Mutations in a minibinder against a Streptomyces RloB-like protein

The target is an RloB-like protein from Streptomyces, or possibly one domain of it: MGELARTPKPSGRPKSSRPSRETDLNRATDVRDSADQIMVVCGARTTEHDYLTGFKKHFKRSTLSVRVTKKPGSPLQVVQYAVDRWGGAGGDFDQVWCVVDVDEYQDLESAMRCASENDVELVVSNPCFEIWLLLHHTHHHTWVADYKALKILLKKYVDVPANKAVDFERQYHHLWRDAVKRARTLAEEGTEHKRNPSTRMWRLALTINGESVT

The starting binder is a minibinder of 67 residues: MREEFEEELERLLEDAREDFENYFEALEDMFEEGFDEEDEEDLVEIFSKMVEHYREELEELLEKYRR

Here is the predicted structure of the unmutated complex.
Amino acid sequence: MGELARTPKPSGRPKSSRPSRETDLNRATDVRDSADQIMVVCGARTTEHDYLTGFKKHFKRSTLSVRVTKKPGSPLQVVQYAVDRWGGAGGDFDQVWCVVDVDEYQDLESAMRCASENDVELVVSNPCFEIWLLLHHTHHHTWVADYKALKILLKKYVDVPANKAVDFERQYHHLWRDAVKRARTLAEEGTEHKRNPSTRMWRLALTINGESVT
Amino acid sequence: MREEFEEELERLLEDAREDFENYFEALEDMFEEGFDEEDEEDLVEIFSKMVEHYREELEELLEKYRR
């Protein structure tokens, strides 16, 4: 693992916004070889990992390769792990995303700053990821305290087992565009930490599906 | 100022009503299908936090228009 082209990189260096490096220019293309490489780091919760893994599997695209990784910890710990992992990967990823909740930790603003400084995309869900799941089934704009409250609302539509597992294919795959539409109405992008309820998961879902919106 | 206060109060009350109605509907389904013991234990906390939230919102609204 050399120290080459790692942590010393200034935030102004071009990266992440382009699909791949020019080093692929002299090869007859295999679309797989030129696919954008995206790492998504989510917290320790089974729910987020199951959802994202199911989503990428169901909507697999030849132009994108998505790796979903868990990291237990606070928002800043998740972002710092992602930054360290990206720096150590030697250019294996074109984009890195972190999925975090608003919680009792005091470090969300530090996590936002760290992500911005290192070109890591941050998905904040307020109060937690399950608001994104609820929006698949219904619009919801009124305040929600926490996971316990969201679980009650969500149980109207889907089973929520004790281990919090998610069957993405059966429970959500046909509804995700409705969730995108609903989530976009709840908060101005980038302000989710200040708006209960809200989530930026709509942007990540579109990105994993190879779509771009303004 | 009186009209602005009344409009904001009406929106707050509509939000509160909608919020409680959503939980009542969800709980009604749970009574028919089986009530998870863990959810039973959480009910007091859930409703306590909702009441506290709307109390705080009302207090903030009244302070905003006190003058």

The site consists of a target loop, H140 to D146, and the helix that follows it. The loop presents the aromatic W143, while the helix offers a nonpolar patch of A149, I152 and L153, bordered by K148, K151, K155 and K156. Throughout, residues numbered above 100 belong to the target and all others to the binder.

At the start, the binder's first helix rests Y23, A26 and M30 on the patch, and its second helix sets I46 against K148 and A149, and K49 and H53 against W143. Acidic binder residues pair with the target's lysines. All structures and binding effects here are computed rather than measured, so they may be mistaken. Each candidate is made from, and compared with, the best design so far, called the reference.

Does the candidate with D to H at position 15 and L to M at position 27 outperform the starting design? No, it is predicted to underperform. Both positions lie in the first helix. D15 hydrogen-bonds to the target's H141 and rests against T142, whereas histidine only grazes them. M27 loses the faint contact that leucine has with I152, and Y23 also leaves I152, although M50 gains contact with W143. The missing hydrogen bond may matter, but neither mutation is tested alone.

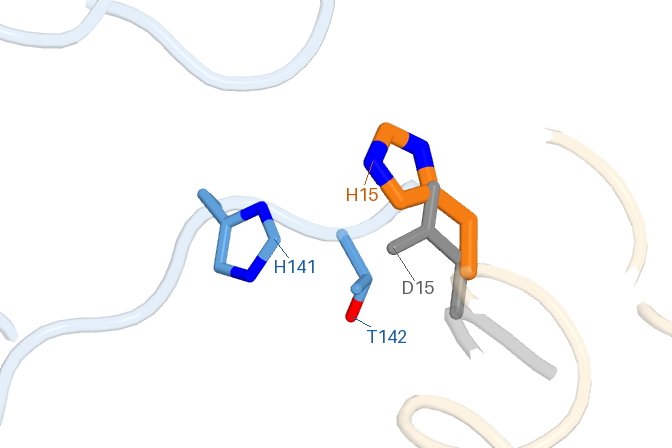
D to H at binder position 15 beside target H141 and T142, with the old side chain in gray, the new one in orange and the target's residues in blue. Here and below, any dashes link polar atoms that lie close in one sampled model; the text follows the consensus of the predictions, so the two can differ.

With D to A at position 15 and Y to F at position 23, would the binder hold the target more firmly? No, its predicted grip is weaker. Alanine cannot keep the hydrogen bond to H141. Phenylalanine lacks only tyrosine's hydroxyl, yet it has no lasting hold on the patch where Y23 meets A149, I152 and L153. Either loss could be responsible, and a new contact between E18 and H141 does not make up the difference.

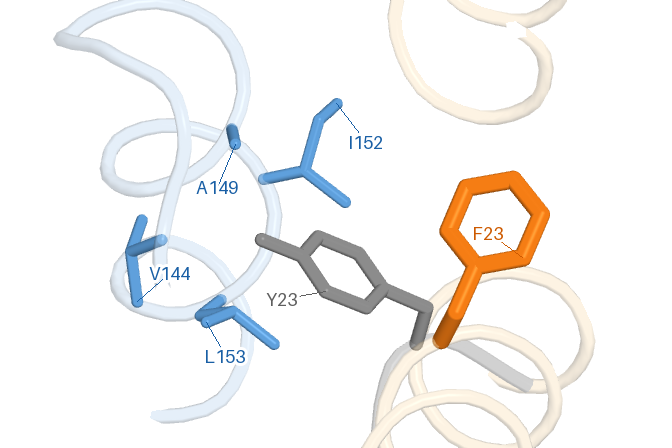
Y to F at binder position 23, with target V144, A149, I152 and L153.

Is the candidate with D to G at position 19 better, worse or the same for binding? It is predicted to be better, and it becomes the reference. D19, in the first helix, hydrogen-bonds to T142 and lies against it. Glycine hardly reaches T142, and D15 also stops leaning on that residue. These losses do not explain a gain, though removing the side chain may let the helix settle more easily beside the target loop.

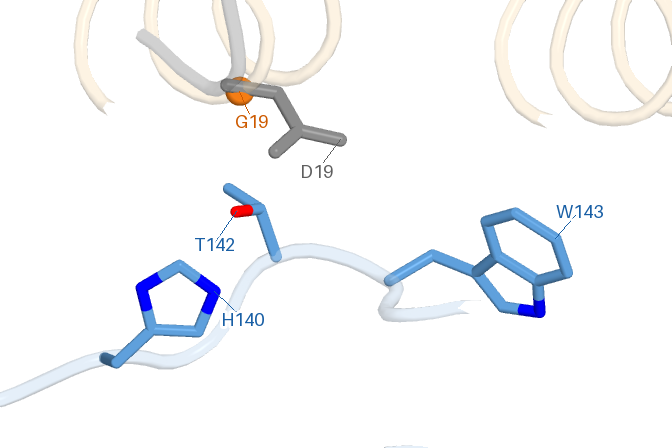
D to G at binder position 19, with target H140, T142 and W143.

Does binding go down after K to T at position 49? No, predicted binding stays level, and the reference is kept. K49, in the second helix, lies along W143 and A145 and forms a salt bridge with D146. The shorter, neutral threonine retains only the W143 contact, which suggests that the salt bridge adds little overall.

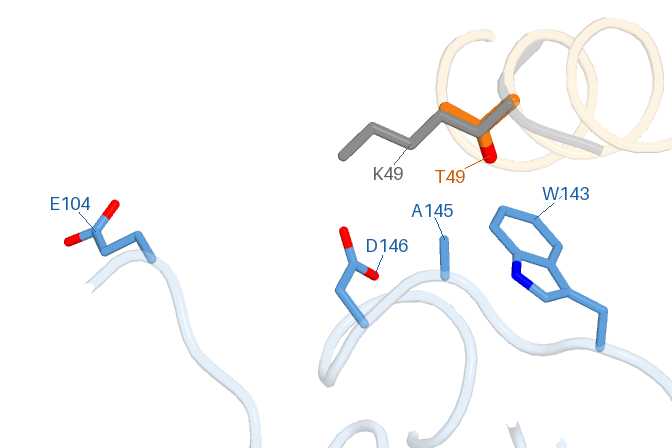
K to T at binder position 49, with target W143, A145 and D146.

Is it correct to say that D to I at position 29 improves on the reference? No, predicted performance is on par, and the mutation is not kept. This first-helix aspartate only skims K156, while isoleucine rests against it. N22 gains a backbone hydrogen bond with K156 and D42 a salt bridge with K151, but A26 trades I152 for K156. The contacts shift without an evident net benefit.

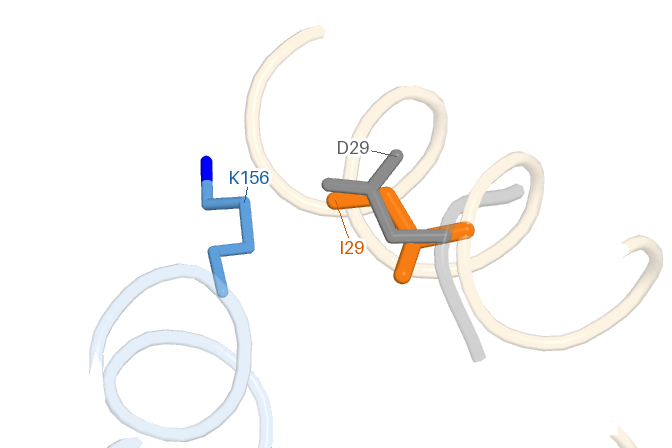
D to I at binder position 29, with target K156.

Does the candidate with A to G at position 26 and K to Y at position 49 outperform the reference? No, it is predicted to underperform by a wide margin. In the reference, A26 nestles against I152 and L153, whereas glycine only brushes I152. Y49 keeps W143 and A145 but cannot form the salt bridge with D146. Y23 loses its contact with I152 and the hydrogen bond it makes to the A149 backbone in the reference, and D36 parts from K155. The disturbance thus reaches well beyond the mutated positions.

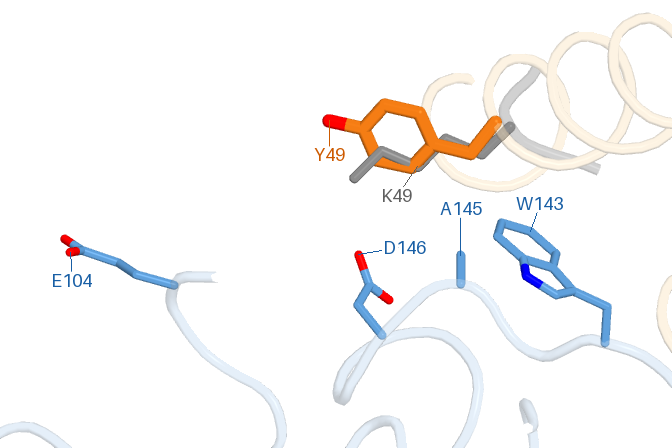
K to Y at binder position 49, with target W143, A145 and D146.

Would E to K at position 45, together with Y to F at position 54, give a firmer hold? No, the modelled hold is about as firm as before, so the reference stays. Both positions are in the second helix. E45 forms a salt bridge with K148 but also sits near the like-charged D146. Lysine gives up the attraction and the repulsion together, and these changes may cancel. F54 loses only glancing contacts with T142 and W143, and Y23 loses its hydrogen bond to A149.

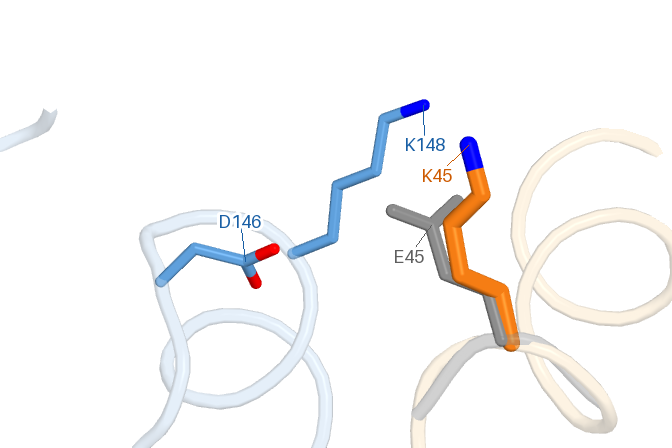
E to K at binder position 45, with target D146 and K148.

Is A to G at position 26, on its own, better, worse or the same as the reference? It is worse for predicted binding. Without its methyl group, the residue no longer fills the space against I152 and L153. Y23 lets go of A149 and N22 loses a hydrogen bond to H140, although L43 reaches I152 and M50 reaches W143. Alanine probably helps both by fitting the patch and by steadying the helix, which glycine makes more flexible.

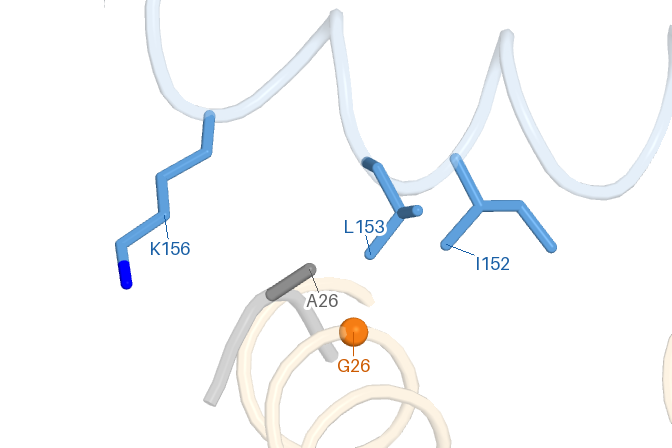
A to G at binder position 26, with target I152, L153 and K156.

Does binding fall after D to Y at position 42? Yes, it is predicted to fall. D42, in the second helix, forms a salt bridge with K148. Tyrosine replaces this with a hydrogen bond to D146 and spreads over D146, K148 and A149. Meanwhile I46 leaves K148, K49 leaves W143 and Y23 loses its hydrogen bond to A149. The large ring seems to win its contacts at the expense of other residues.

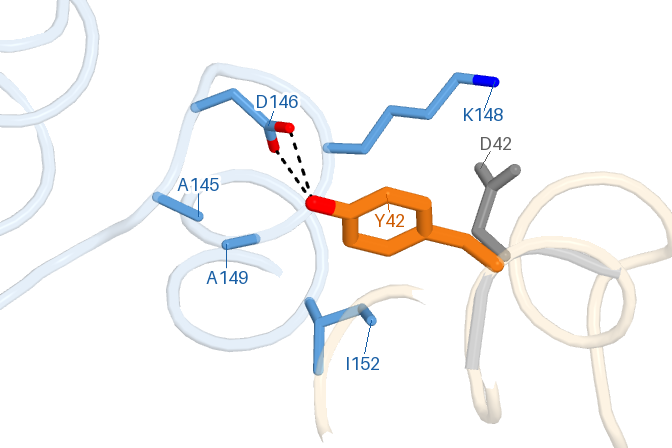
D to Y at binder position 42, with target D146, K148 and A149.

Is it correct that Y to A at position 23, combined with K to G at position 49, outperforms the reference? No, this candidate is predicted to bind far worse. Alanine falls short of the patch that Y23 covers and has no hydroxyl for the A149 backbone. G49 loses A145 and D146 and scarcely meets W143. N22 also loses its hydrogen bond to H140, and A26 slips off I152. Stripping side chains from both helices probably loosens the hold on the target's helix and loop at once.

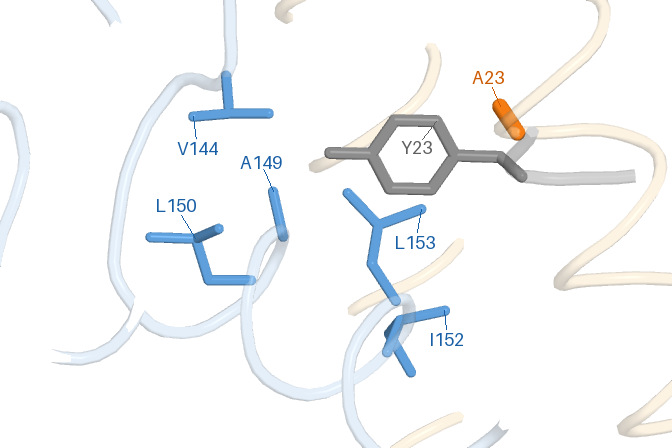
Y to A at binder position 23, with target A149, I152 and L153.

Does K to Y at position 49 alone outperform the reference? No, the two are predicted to perform alike, and lysine is retained. Tyrosine preserves the contacts with W143 and A145 and loses the salt bridge, again at little apparent cost. The earlier large drop with this tyrosine therefore seems to depend on glycine at position 26, although the pair fares worse than that glycine alone.

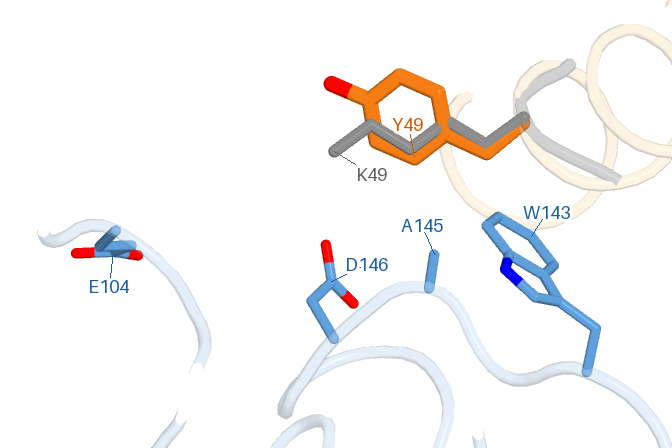
K to Y at binder position 49, with target E104, W143, A145 and D146.

With Y to W at position 23, would the binder hold on more firmly? No, it is expected to hold less firmly. Tryptophan keeps I152 but loses A149, L153 and the backbone hydrogen bond. A26 loses I152 and N22 its hydrogen bond to H140, though D29 gains a salt bridge with K156. The larger ring appears to match this patch less well than tyrosine does.

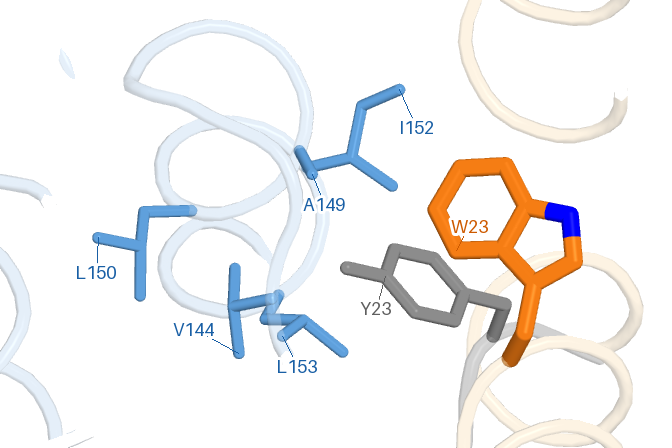
Y to W at binder position 23, with target A149, I152 and L153.

Is G to L at position 19 better, worse or the same for binding? The prediction is worse. Leucine presses against T142 and W143, where glycine has only a faint touch on T142, and D15 regains contact with T142. However, N22 no longer rests on H140, nor K49 on W143. Since both aspartate and leucine trail glycine, a side chain of their size may crowd the target loop.

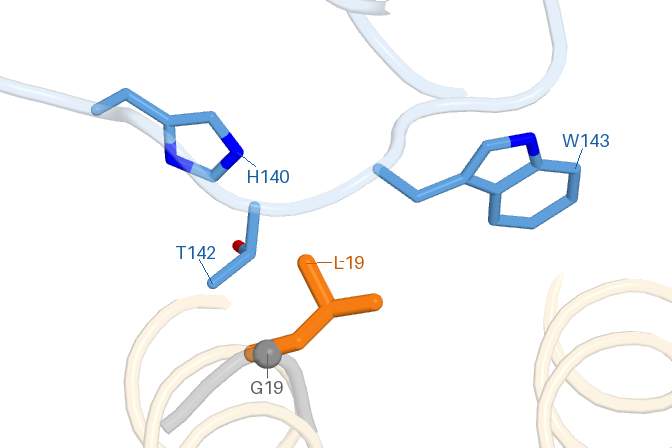
G to L at binder position 19, with target H140, T142 and W143.

Does binding drop after L to V at position 27 and I to T at position 46? No, computed binding stays level, and neither mutation is carried forward. V27 loses a marginal contact with I152. T46 keeps A149 and exchanges K148 for I152. Y23 loses its hold on A149 and I152, but L43 reaches I152 and D42 pairs with K151, so the second helix may be compensating for the first.

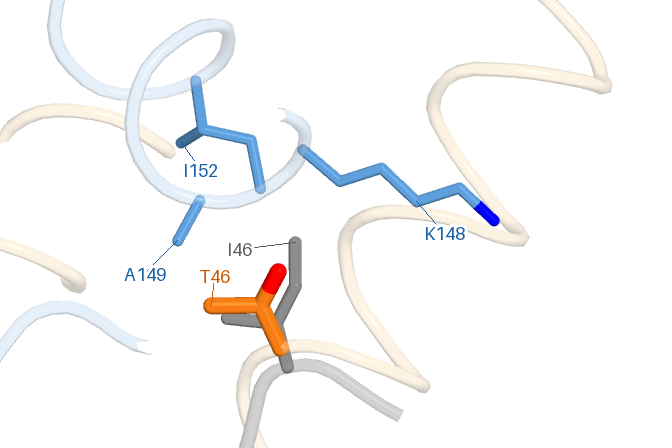
I to T at binder position 46, with target K148, A149 and I152.

Is it correct to say that V to P at position 44, with E to D at position 45, outperforms the reference? Yes, it is predicted to bind better, and it becomes the new reference. Neither valine nor proline at position 44 has a lasting contact with the target. D45, like E45, pairs with K148 and lies near D146. Elsewhere, D42 loses its salt bridge with K148, and K49 comes close to that like-charged lysine. The contacts do not explain the gain. Proline might bend the second helix, but neither mutation can be credited separately.

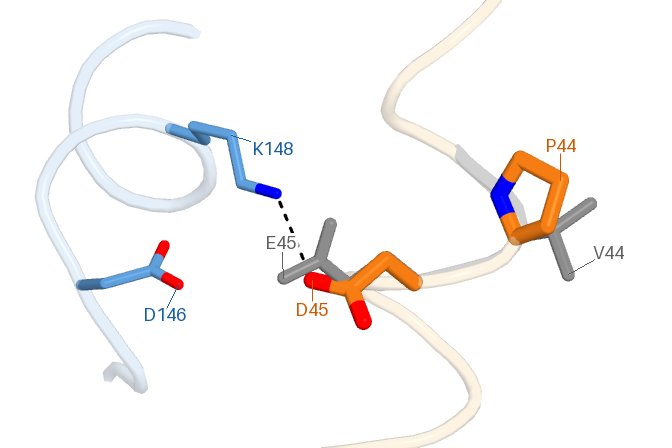
E to D at binder position 45 and V to P at position 44, with target D146 and K148.

Does K to F at position 49 outperform this new reference? No, it is predicted to underperform. Phenylalanine keeps W143 and A145, shedding both the salt bridge with D146 and the repulsion from K148. N22 loses its hydrogen bond to H140, A26 leaves I152 and M30 leaves K155, while D42, L43 and M50 gain contacts. Threonine and tyrosine lose the same salt bridge without penalty in the previous reference, so the cause may lie in these wider shifts, the lack of a polar group or the altered second helix.

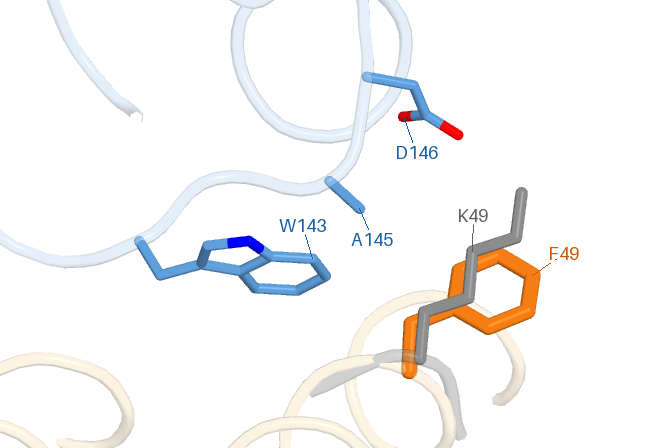
K to F at binder position 49, with target W143, A145 and D146.

The best design overall carries D to G at position 19, V to P at position 44 and E to D at position 45. It is predicted to bind far better than the starting design, and its interface is modelled with confidence.

Its sequence is: MREEFEEELERLLEDAREGFENYFEALEDMFEEGFDEEDEEDLPDIFSKMVEHYREELEELLEKYRR

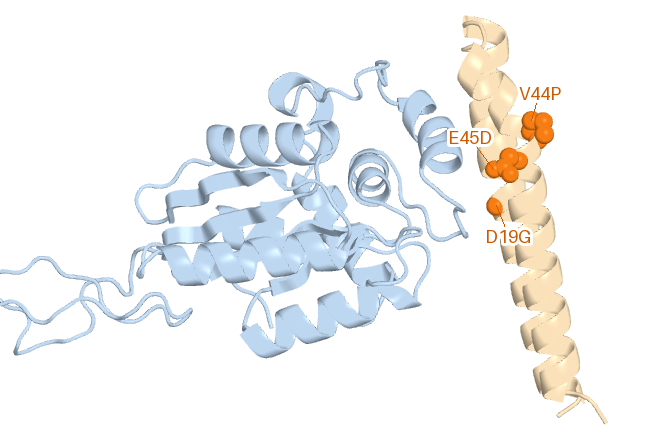
The whole final complex, with the target in pale blue, the binder in pale orange and the side chains that differ from the start as orange spheres.

For this target, the predictions favor a binder that fits closely over A149, I152 and L153, with tyrosine at position 23 and alanine at position 26, supported by M30 and I46. Every candidate that replaces Y23 or A26 fares worse, whereas threonine at position 46 is tolerated alongside valine at position 27. Around the patch, the acidic E25, D36, E38, D39 and D45 pair with the target's lysines, and P44 and D45 are favored as a pair, for reasons that remain unclear.

Along the target loop, the predictions favor glycine at position 19, in a design where the polar E18 and N22 hydrogen-bond to H141 and H140 and where H53 rests on W143. Position 49 also meets W143 and accepts lysine, threonine or tyrosine. The changes to avoid are glycine at position 26 and bulky replacements that appear to unsettle other contacts: leucine at 19, tryptophan at 23, tyrosine at 42 and phenylalanine at 49.